# Shaping a minibinder against a putative endonuclease from Thorsellia anophelis

The starting design is a 93-residue minibinder that lays its first strand alongside a strand of the target, a putative endonuclease from Thorsellia anophelis, possibly just one domain of it. All structures and binding outcomes here are computational predictions, not measurements.

Target sequence: MIIINDSTSNPITNTDWCLYMIEDRYESIYTGITNNLTKRFLAHQKGKGAKALRGKSPLRIVYVLTELTHKKAAQLEYKIKQLPRAQKLKIILGEFNPLELI

Starting design: QYIFTMVLIVPKEEAEEVARVIKERMEELVREFYRERGEPVAPFTVEYSVKPGDEPDKARIVFTFRSKGERRFFFEPGKDPYDVDLEEISLPQ

Modelled complex:
């Protein structure tokens, strides 16, 4: 059971993770997961995050899926990173539910 | 055009009310951002659709924000089911 606004601090089934996608200046799509999106994005902007994003500002968050356990987030990240760009764009446009991948 | 998509998973019976309230709040936050800075509001839309969730008692609300402005935003849900925060994406310079 996933409850966005009821269980973010539940120690047994922690669902405060999100999956996000970032578009860089070259229009490439980076996929990541975090339990603190604002802090993680700030790190990416400062060049202290993922090496794949360094030197590629401006960065834009284009997709967020919240209320995931760490396990689900990690499973999604793995599956989405393998997708062709066209399928990632369908996720960003809301045309494909990425949860169907797991 | 800049696009940002946010997906919330909520109890099915609350989904339409949550969707309406969050959409209106997202729109208000964008307009307030521009007003506080004395800038004309760039054209934007917020649309949503309510879709089945992965569990029978849940729904997914898919919010799509589209903007033609130079400013980039993302949204982060609060702990209250009817709250959302706007974060501006600052360009490094």
């Amino acid at each position: 059971m996933i409850i966005i606004n009821d269980s973010t601090s539940n120690p047994i089934t922690n669902t405060d993770w999100c999956l996000y996608m970032i578009e860089d200046r070259y229009e490439s799509i980076y996929t990541g997961i975090t339990n603190n999106l604002t802090k993680r994005f700030l790190a990416h902007q400062k060049g202290k995050g993922a090496k794949a994003l360094r030197g590629k500002s401006p960065l834009r968050i284009v997709y967020v899926l919240t209320e995931l356990t760490h396990k689900k987030a990690a499973q999604l990240e793995y599956k989405i990173k393998q997708l062709p760009r066209a399928q990632k764009l369908k996720i960003i446009l809301g045309e494909f539910n990425p949860l169907e991948l797991i | 055009q800049y696009i940002f998509t946010m997906v919330l998973i909520v109890p099915k019976e609350e989904a339409e009310e949550v969707a309406r309230v969050i959409k209106e709040r997202m729109e208000e936050l964008v307009r307030e951002f521009y007003r506080e800075r004395g800038e004309p509001v760039a054209p934007f839309t917020v649309e949503y659709s309510v879709k089945p969730g992965d569990e029978p008692d849940k729904a997914r609300i898919v919010f799509t924000f589209r903007s033609k402005g130079e400013r980039r935003f993302f949204f982060e849900p609060g702990k209250d089911p009817y709250d959302v925060d706007l974060e501006e994406i600052s360009l490094p310079q």

Binder T5 and V7 form backbone hydrogen bonds with target V62 and V64, while binder F4 rests against target I61, V62 and V64. From the binder's fourth strand, F74 reaches target L37, F41 and I61. Each round mutates the reference, meaning the best design so far, and is compared with it.

## Round 1

What do V7→Q, E55→Q and P92→L do together? The calculation strongly disfavors them. Binder V7 sits against target Y63 and L65, whereas loop residues E55 and P92 make little or no contact. The variant has no reliable placement on the target. A polar glutamine may suit that greasy patch poorly, but the three mutations cannot be separated.

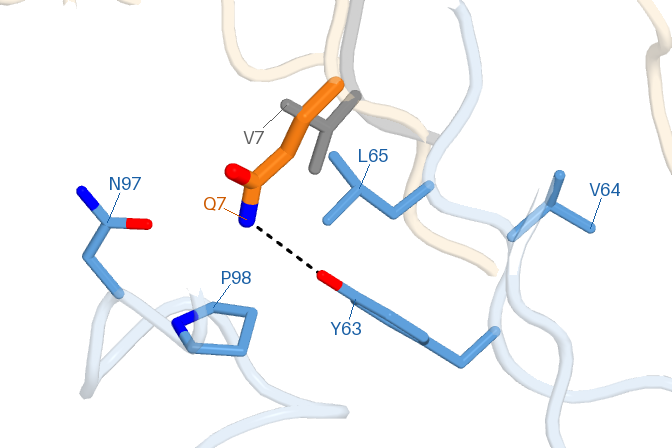
V7→Q near target Y63, V64 and L65, with the old side chain gray, the new one orange and target residues blue. Throughout, dashed lines are the polar contacts of just the one model drawn; a bond that most other predictions lack is treated as absent in the text.

## Round 2

How does V7→Y fare? It is inferior by the score. The model cannot place this variant with confidence, so its contacts are unknown. Tyrosine is probably too bulky for the space that valine fills beside target Y63 and L65.

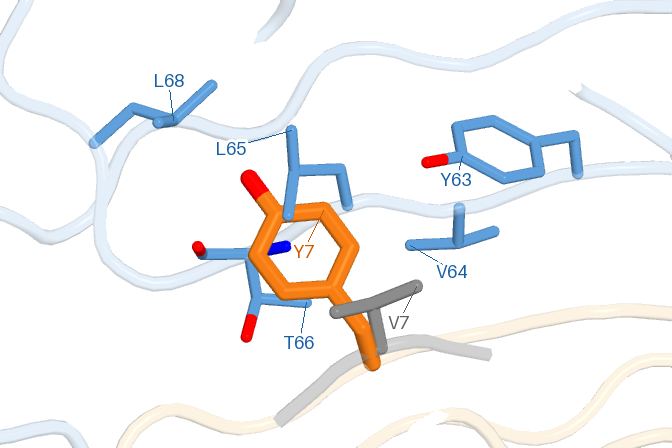
V7→Y, overlaid on the earlier pose, with target Y63, V64, L65 and T66.

## Round 3

What follows from R60→K in the binder's third strand? The variant is much less likely to bind, by the model. The arginine lies against target N97, and with lysine no dependable pose emerges. Both are positive, so arginine's reach or its flat, hydrogen-bonding tip may matter beyond charge.

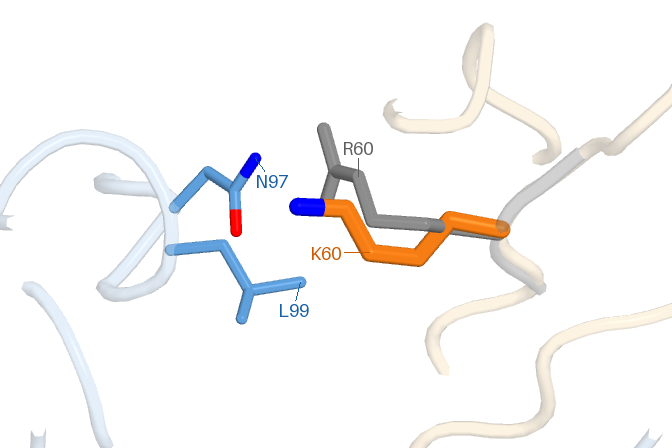
Binder R60→K, overlaid on the earlier pose, with target N97 and L99.

## Round 4

What is the effect of I3→L, P81→V and I89→T? The score is about level, and the reference stays. Binder I3 rests on target L93, which leucine only grazes. Binder I89 contacts target F41 and R60, but threonine holds no lasting contact, and position 81 has none either way. The pose shifts, bringing binder V84 against target F41 and into a backbone hydrogen bond with Q45, which may offset the losses.

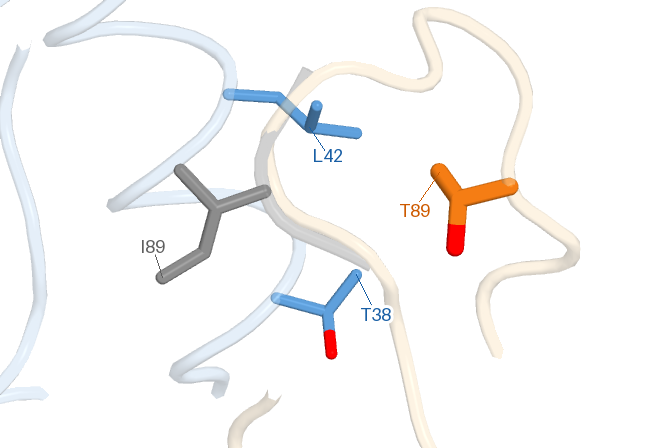
I89→T with target T38 and L42, the old binder overlaid on the new pose.

## Round 5

How does the model treat F4→L, K51→L and S90→W? This is expected to be a much weaker binder, and its position is uncertain. The mutations remove the F4 ring from target I61, V62 and V64, and the lysine that hydrogen-bonds to the backbone of target G94. They also put a large ring where binder S90 only brushes target Q45. Any of these could contribute.

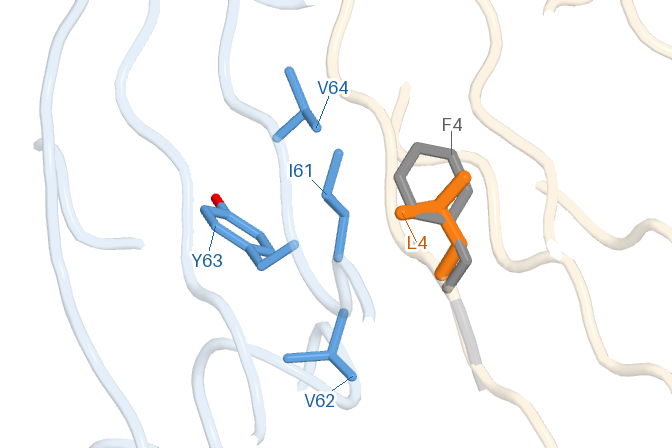
F4→L with target I61, V62, Y63 and V64.

## Round 6

Does E55→D make a difference? The calculation is essentially indifferent, so the reference is retained. Neither acid keeps a steady hold on the target from this binder loop, and shortening the side chain preserves its charge.

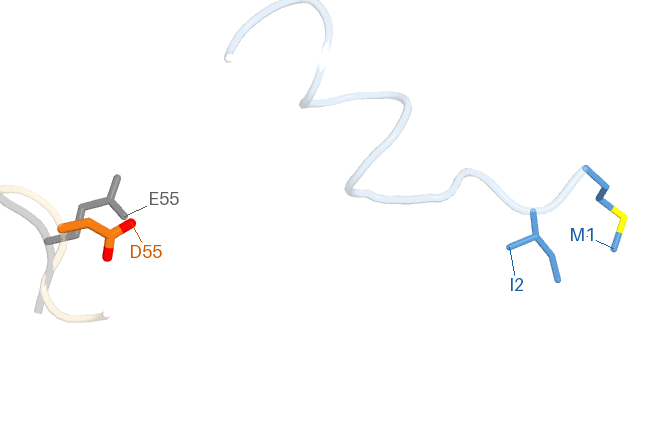
E55→D with target M1 and I2.

## Round 7

Where do F4→R, L91→A and P92→V lead? The result is far inferior by the score, with no trustworthy pose. Binder L91 and P92 only skim target P58 and S57. The likelier cause is a charge placed where F4 meets the nonpolar target I61, V62 and V64, though that mutation is not tested alone.

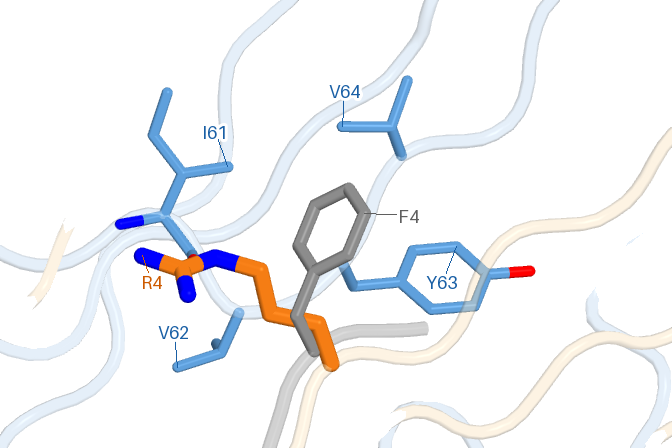
F4→R, overlaid on the earlier pose, with target I61, V62, Y63 and V64.

## Round 8

What happens with V7→S? Binding becomes much less likely, by the model, which finds no convincing placement. Small, polar serine offers little surface to target Y63 and L65 and is a poorer strand former than valine. Together with glutamine and tyrosine, it suggests that this site needs a compact, nonpolar side chain.

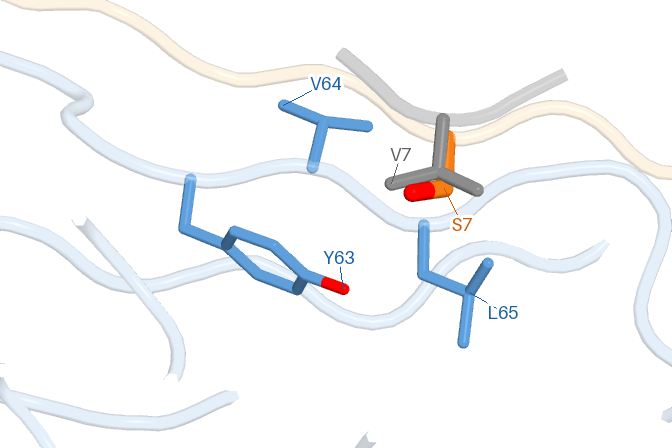
V7→S with target Y63, V64 and L65.

## Round 9

And R60→Y in the binder? It is heavily disfavored by the calculation. Arginine's contact with target N97 gives way to an unresolved pose. Neither lysine's charge nor tyrosine's flat ring substitutes, so arginine may supply a combination of the two, although one contact hardly explains so large an effect.

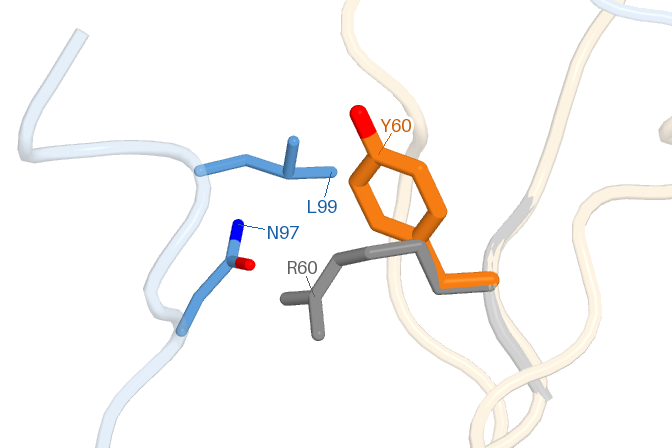
Binder R60→Y, overlaid on the earlier pose, with target N97 and L99.

## Round 10

What comes of Y2→F, S67→F and E87→F? The variant is expected to be a much stronger binder and becomes the reference, carrying all three forward. Binder F2 still leans on target R60 but lacks tyrosine's hydrogen bond to the target I61 backbone. Binder F87 settles against target T38, which glutamate hardly reaches, while position 67 stays out of steady contact. The added packing may help, but the pose also shifts, and no single mutation can take the credit.

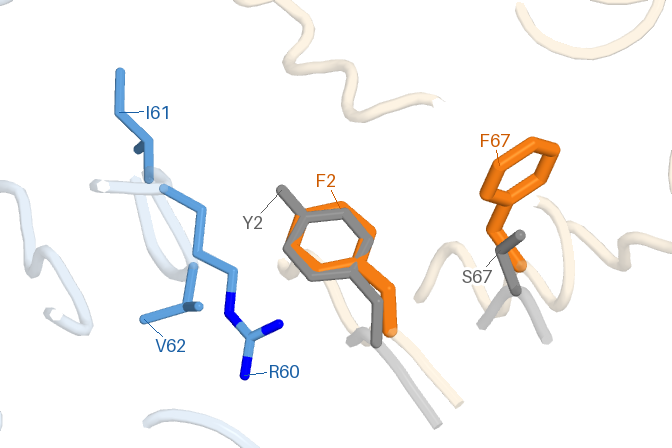
Y2→F and S67→F, with target R60, I61 and V62.

## Round 11

How does R72→P compare? The model rates it less likely to bind. Binder R72, in the fourth strand, lies near the like-charged target R60. Proline removes that repulsion but scarcely touches the target, and the pose moves. Lacking a backbone NH, it may disturb the binder's strand.

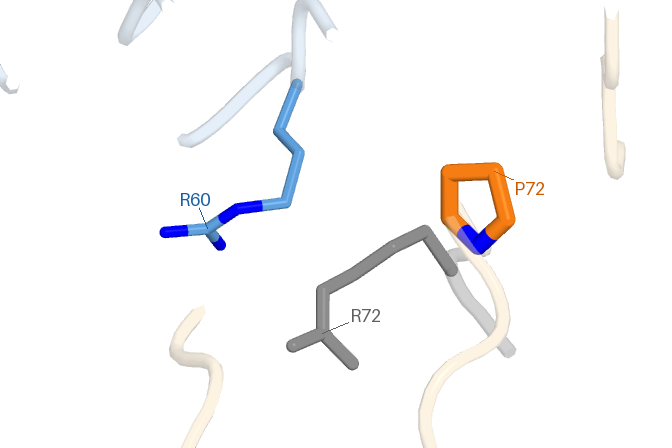
R72→P with target R60.

## Round 12

What does I9→T do? By the score, it is far inferior. In the reference, binder I9 nestles against target L65, and the variant has no settled pose. Threonine keeps the branched shape but is smaller and polar, which points to a need for hydrophobic contact here.

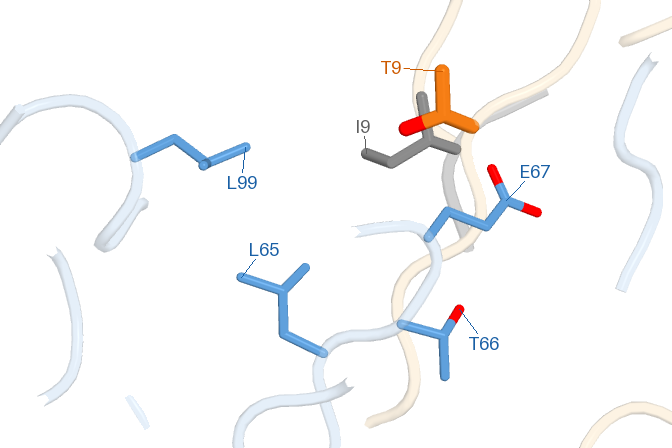
I9→T with target L65, T66, E67 and L99.

## Round 13

What is the verdict on M6→R, F74→V and F87→H? The calculation disfavors them by a wide margin, and the binder takes a different pose. Binder M6 only grazes target V64, whereas R6 forms a salt bridge with target E67. However, V74 gives up the ring's packing on target L37, F41 and I61, merely brushing L37, and H87 loses target T38. The lost packing plausibly outweighs the new charge pair.

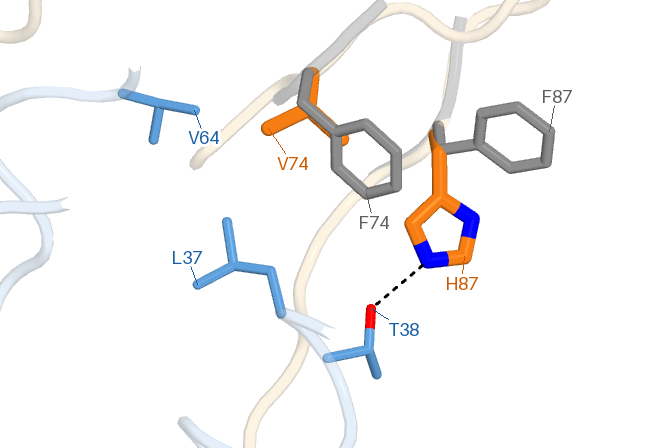
F74→V and F87→H with target L37, T38 and V64, the old binder overlaid on the new pose.

## Round 14

What about E36→V, in the binder's first helix? A much weaker binder is expected. The pose shifts, yet neither side chain touches the target steadily, so the contacts do not explain the result.

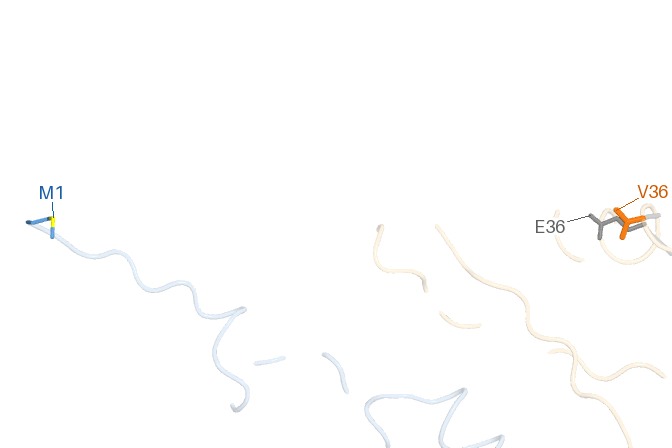
E36→V with target M1.

## Round 15

How does L8→R turn out? It is strongly favored by the calculation and joins the reference. Binder L8 only just reaches target T66, while arginine lies along T66 and E67 and forms a salt bridge with E67. A long, positive side chain appears well matched to this acidic loop. As the pose shifts, binder I9 gains a backbone hydrogen bond to target E67, binder D54 pairs with target K72, and binder R72 meets target P58.

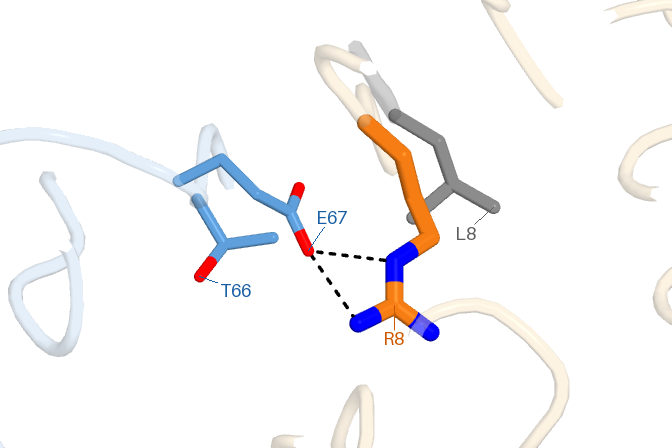
L8→R with target T66 and E67.

## Round 16

What does T5→Y bring? The design is much less likely to bind, by the model, and cannot be placed reliably. Binder T5 pairs its backbone with target V62 and V64, rests on Y63 and hydrogen-bonds to the I92 backbone. Tyrosine probably crowds this spot and puts its hydroxyl too far out to keep that last bond.

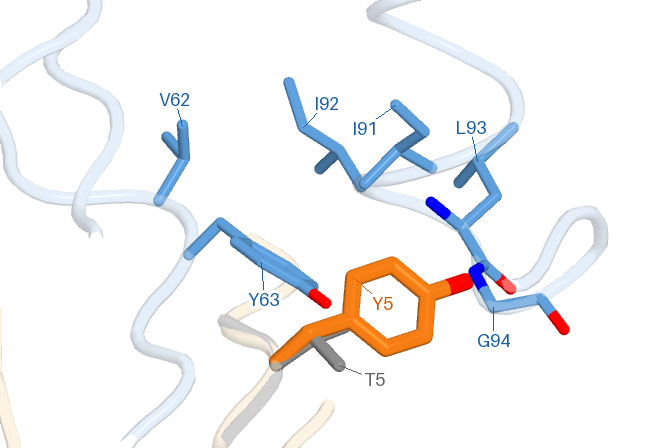
T5→Y, overlaid on the earlier pose, with target V62, Y63, I92 and L93.

## Round 17

What do D54→N, R72→W and I89→H achieve? They are neither superior nor inferior by the score to any real degree, and are not carried forward. Binder N54 trades the salt bridge with target K72 for a hydrogen bond to N97, still touching L99. Binder W72 removes the repulsion with target R60 and adds L59 to its contacts with P58 and R60. Binder H89 stays on target F41 and Q45, now hydrogen-bonding to Q45, and binder F87 gains target L42. These gains may simply balance the lost salt bridge.

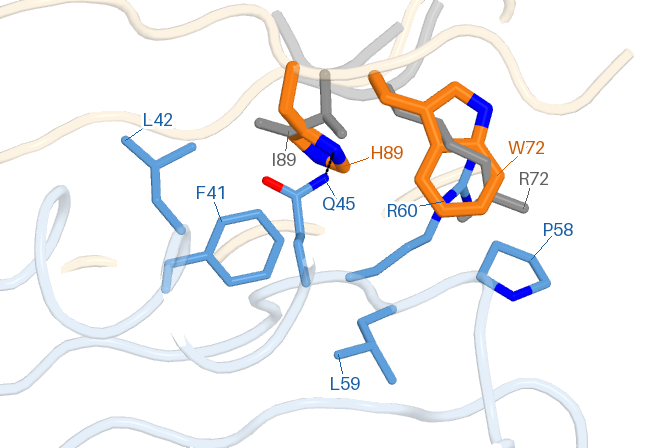
R72→W and I89→H with target F41, Q45, P58, L59 and R60.

## The final design

The best design comes from round 15 and carries Y2→F, L8→R, S67→F and E87→F. It is far superior to the start by the score, with a confidently predicted interface.

Final sequence: QFIFTMVRIVPKEEAEEVARVIKERMEELVREFYRERGEPVAPFTVEYSVKPGDEPDKARIVFTFRFKGERRFFFEPGKDPYDVDLFEISLPQ

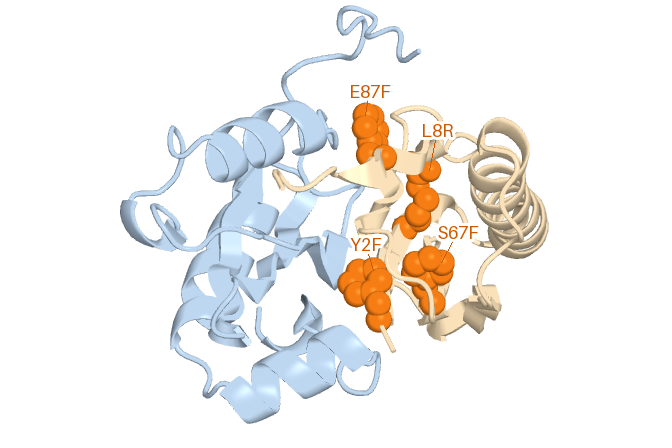
The whole final complex, with the target pale blue, the binder pale orange and side chains that differ from the start as orange spheres.

## What this target wants

The predictions favor a binder strand paired with target V62 through T66. Along it, they favor a small, hydrogen-bonding threonine at binder position 5, a compact valine at 7 and a hydrophobic isoleucine at 9, set against target Y63 and L65. Arginine at binder position 8 complements target E67.

Around that strand, the predictions favor arginine at binder position 60, beside target N97 and L99. They also favor phenylalanines at 4, 74 and 87, covering target I61, V62, V64, F41 and T38, though those positions change only in combinations. Binder position 89 appears more tolerant.

The calculations argue against bulky rings at binder positions 5 and 7, polar replacements at 7 and 9, lysine or tyrosine at 60, proline at 72 and, for reasons the contacts leave open, valine at 36.